Side-chain changes in a minibinder against gamma-glutamylcyclotransferase

The target was gamma-glutamylcyclotransferase from Pseudoalteromonas xiamenensis.

Target sequence: MAQTWQETRLFSRFPNAKRVSIAKLDNWKLTFRMLAVDGSTKCDIEPSSGERVFGVVYALSESEKRLLDAIEGERYECVEVCVSTQDGQHLNAFAYVANTHNDKLKPYSWYLNHVIQGAYEAQVSDSYMAMLKQTPVQEDQDKLRAKKEWSVYEMNEQGK

Starting binder sequence: QLHLTIEEARELVQLAYADEEEIMGHRVVDFRAEEEGGVVTLTITMLPEDADEDDEEELSEYIPELPASSPLAVLLLDAERARQAAQ

Folding the sequences together gives this model.
Amino acid sequence: MAQTWQETRLFSRFPNAKRVSIAKLDNWKLTFRMLAVDGSTKCDIEPSSGERVFGVVYALSESEKRLLDAIEGERYECVEVCVSTQDGQHLNAFAYVANTHNDKLKPYSWYLNHVIQGAYEAQVSDSYMAMLKQTPVQEDQDKLRAKKEWSVYEMNEQGK
Amino acid sequence: QLHLTIEEARELVQLAYADEEEIMGHRVVDFRAEEEGGVVTLTITMLPEDADEDDEEELSEYIPELPASSPLAVLLLDAERARQAAQ
């Protein structure tokens, strides 16, 4: 079994992955600088003294870890990190750090919404949530993609 | 030790290249992997998502290269060699 820490939600690719714990990564910061091929940027992390990133630890089988590395490995570097759970325990995990960045582009608004929904599930602080909601975004000009991505939450909105 | 069938490896190709401009809007129907000099060349064969599986006129290819040591290359080359040994 391998443990991976993700600042965003993993389970769409590994629906059977076991969620182990909400955990924070100290002395790193969340950015939206990972260059995507669709003309936007997405979440990334980078070292930053005194800052922290909220995320979730998932347990993966060895085969799931190899598949994840195969999927992510060209665009990300896999690094070992130590994360803290809410009850003060420390866990060793792997995190993925993007290889390519862009400082000018912005995330699509639907992508930021995915990050915000994952942050609700991870029970992040109100101040962290406020920081996420202030992130500058752009509107995706591919209206079909945007409609598809926003529609993921229509059933969830009913269950509030 | 993880060994993929060709079908599983094809699905892995779809996932690993999902964000590539050449792959977007297509479904991967086959791949070949060939190693030379520490580099794996993939020949990815694909159709538009709405095309029939038999529509040879809509087939297209994307031919990326990978280091042979990469996690993806290792899995794909293993599946390719198993396919070739069974033929």

Every structure and binding outcome described here was predicted by computation, and none was measured.

(1) The starting design served as the first baseline, and the first mutant changed I to M at position 23. This isoleucine, in the binder's first helix, had made no consistent contact with the target. The short version for this change: likely worse binding. The mutant could not be placed on the target with confidence, and the old contacts did not explain why. The baseline kept I23.

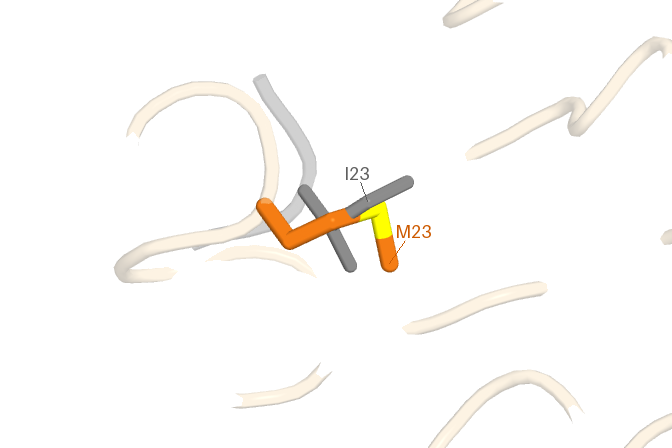
I to M at binder position 23, with the old side chain in gray and the new one in orange; target residues, blue in close-ups, are too distant to appear here. Only one of the repeated predictions is pictured each time, with dashes for its possible hydrogen bonds; the text follows the consensus of the predictions, so the two can differ.

(2) This mutant changed Q to L at position 1 and L to V at position 2, both in the binder's opening loop. Q1 had only grazed target R66, whereas L2 had rested against S63, R66 and L67 of a target helix. The prediction classified the pair as strongly affinity-reducing. No reliable bound structure emerged, and the baseline stood. Valine is shorter than leucine and may have failed to reach across that patch, although the change at position 1 could also have contributed.

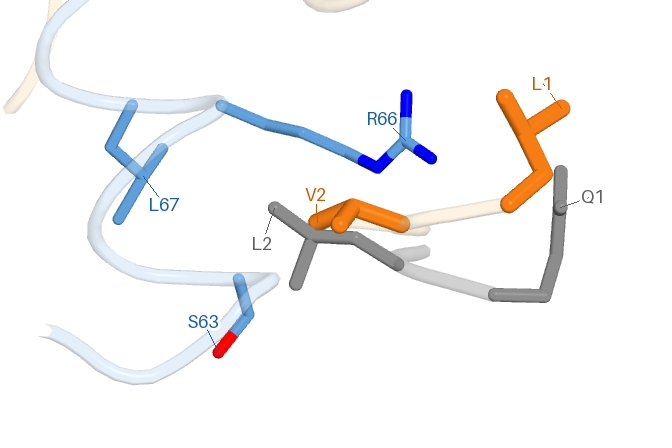
Q to L at binder position 1 and L to V at position 2, with target S63, R66 and L67.

(3) The change here was P to K at position 71, in the binder's second helix, where the proline had lain against target D69 and A70. With this change, the complex was expected to form less readily than the baseline's. The modelled placement was too uncertain to show what the lysine touched. A positive side chain might suit a nearby aspartate, but here that possibility apparently did not make up for losing the compact, rigid proline ring. The change was not kept.

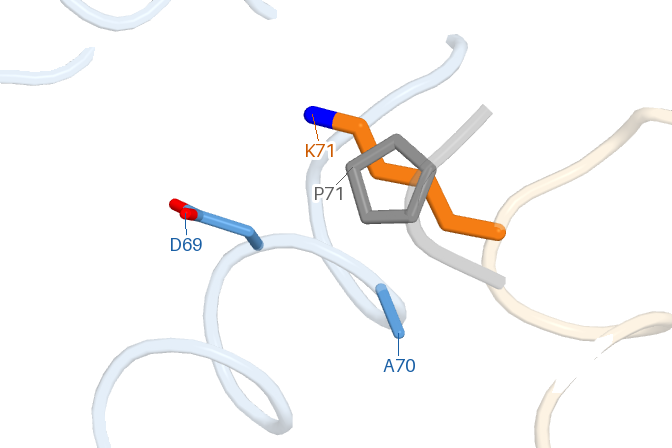
P to K at binder position 71, with target D69 and A70.

(4) Two binder leucines were replaced together: L to V at position 4, in the opening loop, and L to H at position 72, in the second helix. L4 had touched target L67, and L72 had touched target A70. By the model's reckoning, this mutant was a far weaker binder than the baseline. It had no dependable docked arrangement and was dropped. Both leucines had met nonpolar side chains, so shortening one and making the other more polar plausibly cost hydrophobic contact, though the two effects could not be separated.

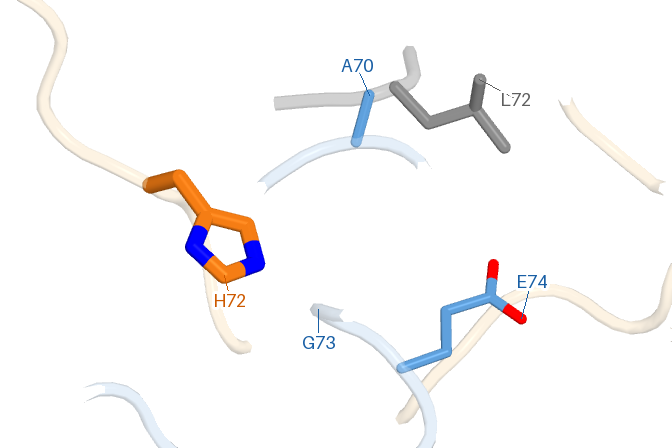
L to H at binder position 72, overlaid on the baseline's pose, with target A70, G73 and E74.

(5) This mutant combined Q to H at position 1 with L to K at position 12. Binder Q1 had brushed target R66, while L12, in the first helix, had nestled among target L67, A70 and I71. The pair yielded a binder predicted to grip the target far less firmly than the baseline, which stayed in place. New contacts could not be assigned. The lysine was the natural suspect, since burying a charge against nonpolar residues strips away its water without supplying a partner, but it was not tested alone.

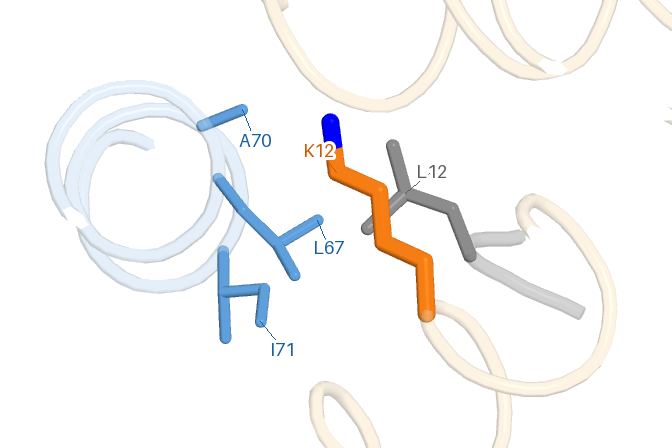
L to K at binder position 12, with target L67, A70 and I71.

(6) Next came A to I at position 16, in the binder's first helix, and L to R at position 66, in its fourth strand. A16 had been in faint contact with target A70 and I71, and L66 had leaned on target E74. In short, the prediction was much worse binding. The complex was too uncertain to read, so there was no evidence that the arginine paired with target E74. Isoleucine may have crowded a space suited to alanine, or arginine may have disturbed the strand's packing. Neither change was carried forward.

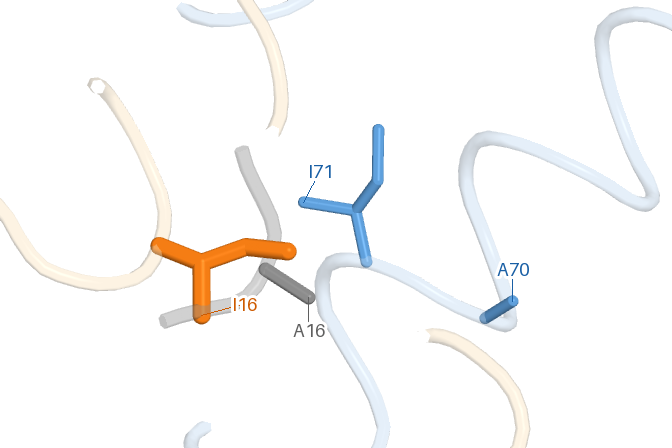
A to I at binder position 16, with target A70 and I71.

(7) This mutant changed G to R at position 25, in the loop after the binder's first helix. The glycine had had no lasting contact with the target. The computed classification was affinity-enhancing. Binder R25 formed a salt bridge, a close pairing of opposite charges, with D142 in a target loop. The long side chain probably helped by reaching a new partner without giving up an existing contact. This mutant became the baseline, and R25 was carried forward.

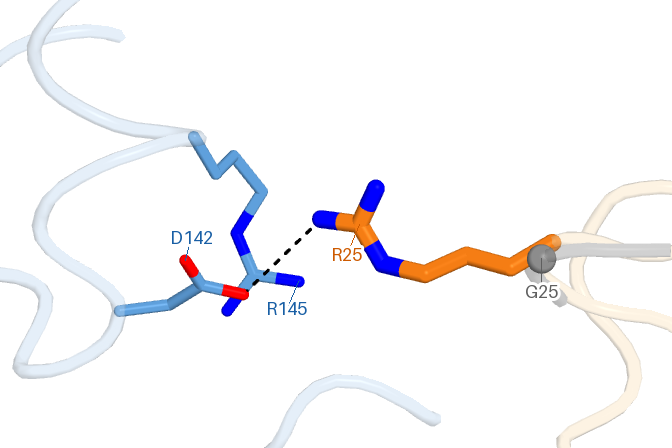
G to R at binder position 25, with target D142 and R145.

(8) P to K at position 71 was tried again, now alongside binder R25. As before, the proline had sat against target D69 and A70. The resulting complex was predicted to form less readily than the baseline's. The lysine touched the same target residues but made no salt bridge with D69, and binder L12 lost its contact with target A70. The change seemed to loosen neighboring packing without earning a charge pair in return, and the baseline kept its proline.

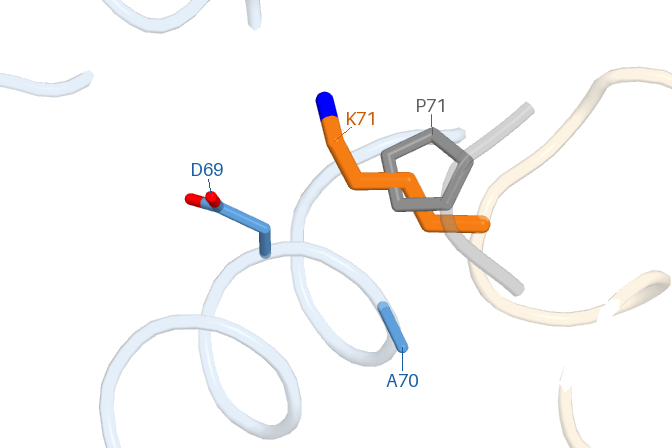
P to K at position 71 of the binder, beside target D69 and A70.

(9) This mutant replaced two binder prolines, with P to L at position 67 and P to V at position 71. P67, in the fourth strand, had skimmed target E74, and P71 had met target D69 and A70. The model judged it a much weaker binder than the baseline and gave it no trustworthy placement. Proline restricts the backbone, so replacing both may have altered the shape of this stretch, although neither change could be blamed individually. Both were discarded.

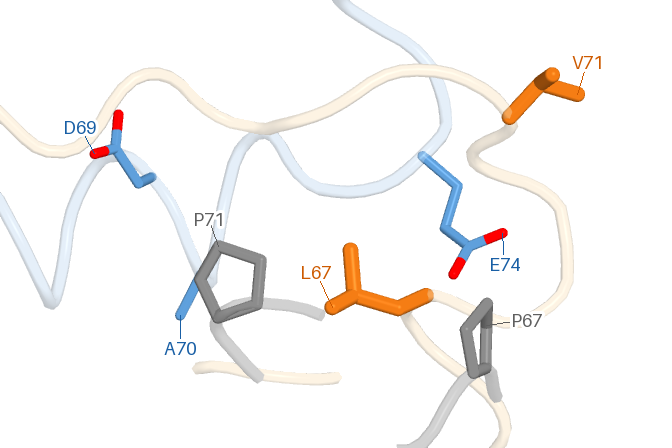
P to L at binder position 67 and P to V at position 71, overlaid on the baseline's pose, with target D69, A70 and E74.

(10) Both changes here lay in the binder's first helix: L to F at position 15 and E to D at position 20. L15 had pressed against target I71, while E20 had only just reached target V37. Together they gave a binder expected to hold the target much less firmly than the baseline. Its bound position was unresolved, and it was set aside. Phenylalanine is hydrophobic too, but its broad ring may not have fitted where leucine did. Aspartate also favors helices less than glutamate does, so either change could have been costly.

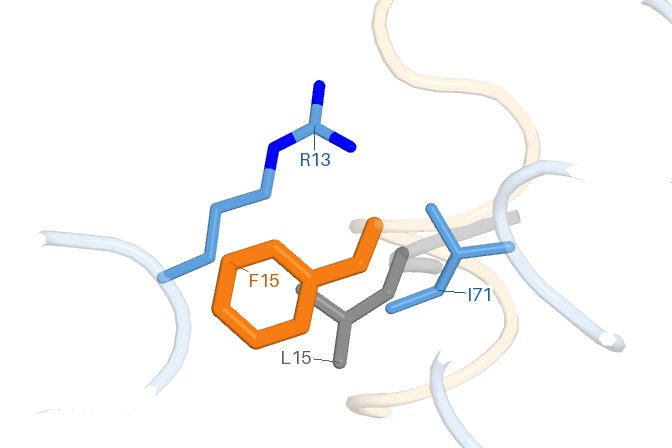
L to F at binder position 15, with target R13 and I71.

(11) This mutant changed L to M at position 12 and E to A at position 21, again in the first helix. Binder L12 had contacted target L67, A70 and I71, and E21 had grazed target V37. The short version for this pair: likely little or no change in binding. M12 still touched target L67 and I71 but not A70, and A21 made no consistent contact. Elsewhere, binder A16 gained a backbone hydrogen bond to target R75, and binder I23 settled against target V37 and D38. Flexible, nonpolar methionine appeared tolerable in this combination, and the gains and losses may have cancelled. The baseline was unchanged.

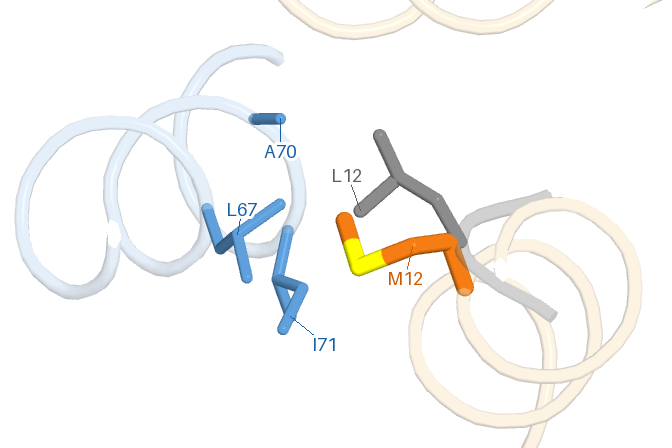
L to M at binder position 12, with target L67, A70 and I71.

(12) The single change was M to V at position 24, at the end of the binder's first helix. The methionine had lightly touched target V37 and R145. The prediction classed this mutant as affinity-reducing. V24 held no regular contact with the target, suggesting that even the methionine's light touch had been useful, or that a side chain branched close to the backbone suited the helix less well. The baseline kept M24.

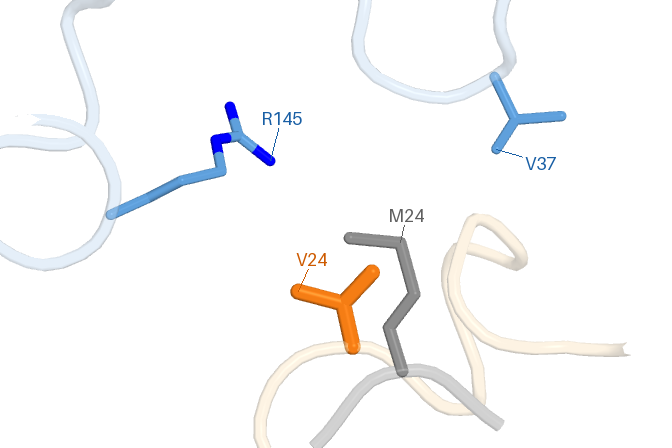
M to V at binder position 24, with target V37 and R145.

(13) This mutant paired L to D at position 15 with P to A at position 71. Binder L15 had rested on target I71, and binder P71 on target D69 and A70. With these changes, the complex was expected to form far less readily than the baseline's. No convincing bound structure was obtained, and neither change was kept. A short, charged aspartate facing the target's isoleucine was a likely mismatch, though losing the proline may have added to the cost.

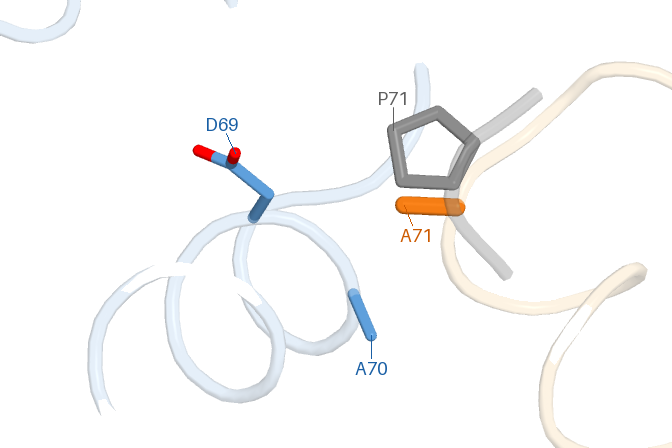
P to A at binder position 71, with target D69 and A70.

(14) Here E to L at position 21 came together with P to K at position 71. Binder E21 had made marginal contact with target V37, and P71 had lain against target D69 and A70. By the model's reckoning, this mutant was a far stronger binder than the baseline. K71 now formed a salt bridge with target D69 while still touching A70. L21 itself had no consistent target contact, but binder E22 gained a salt bridge with target K148, and binder I23 met target V37 and D38. Those I23 contacts had also appeared in mutant 11, so removing the negative charge at position 21 may have let the helix settle nearer the acidic target D38. Lysine at position 71 had lowered predicted binding in mutants 3 and 8, and only L21 distinguished this mutant from mutant 8. The leucine therefore mattered, but it was never tried alone, and whether it needed the lysine remained open. Both changes entered the new baseline.

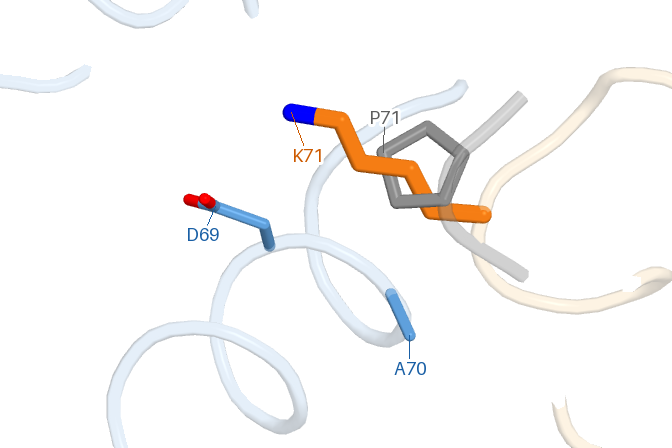
P to K at binder position 71, shown with D69 and A70 of the target.

(15) This mutant changed T to S at position 5, in the binder's opening loop, where the threonine had not consistently touched the target. The change yielded a binder predicted to grip about as firmly as the baseline. Serine made no regular contact either, and exchanging one small hydroxyl-bearing residue for another probably left the interface undisturbed. The baseline kept T5.

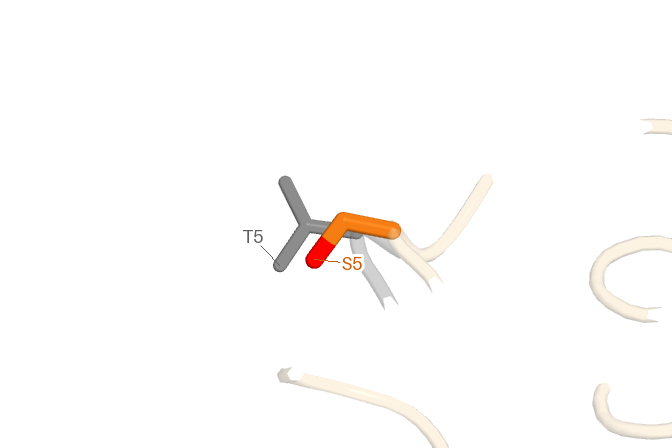
T to S at binder position 5, with no target residue near enough to be drawn.

The best design overall was mutant 14, which was predicted to bind far better than the start and had a confidently modelled interface. It carried E to L at position 21, G to R at position 25 and P to K at position 71.

Final binder sequence: QLHLTIEEARELVQLAYADELEIMRHRVVDFRAEEEGGVVTLTITMLPEDADEDDEEELSEYIPELPASSKLAVLLLDAERARQAAQ

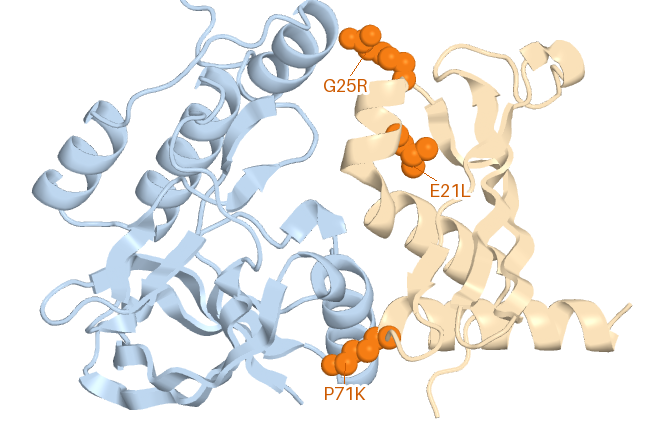
The whole final complex, with the target in pale blue, the binder in pale orange and the side chains that differ from the start as orange spheres.

Against this target, the predictions favored a hydrophobic core of contacts on the helix bearing target L67, A70 and I71, supplied by binder L2, L4, L12, L15 and L72. Methionine appeared acceptable at position 12. Mutants that put shorter, aromatic, polar or charged residues at these leucine positions all had much weaker predicted binding, which argued for avoiding such changes, although each came paired with another. The same caution applied to replacing binder A16, L66 or P67.

Around that core, the predictions favored complementary charges. In the final model, binder D19 paired with target K42 and R75, binder E22 with target K148, binder R25 with target D142, and binder K71 with target D69. They also favored keeping binder I23, which came to rest against target V37 and D38, and methionine over valine at position 24. At binder position 71, lysine was favored only in company with leucine at position 21; without that partner change, the predictions favored leaving the proline in place.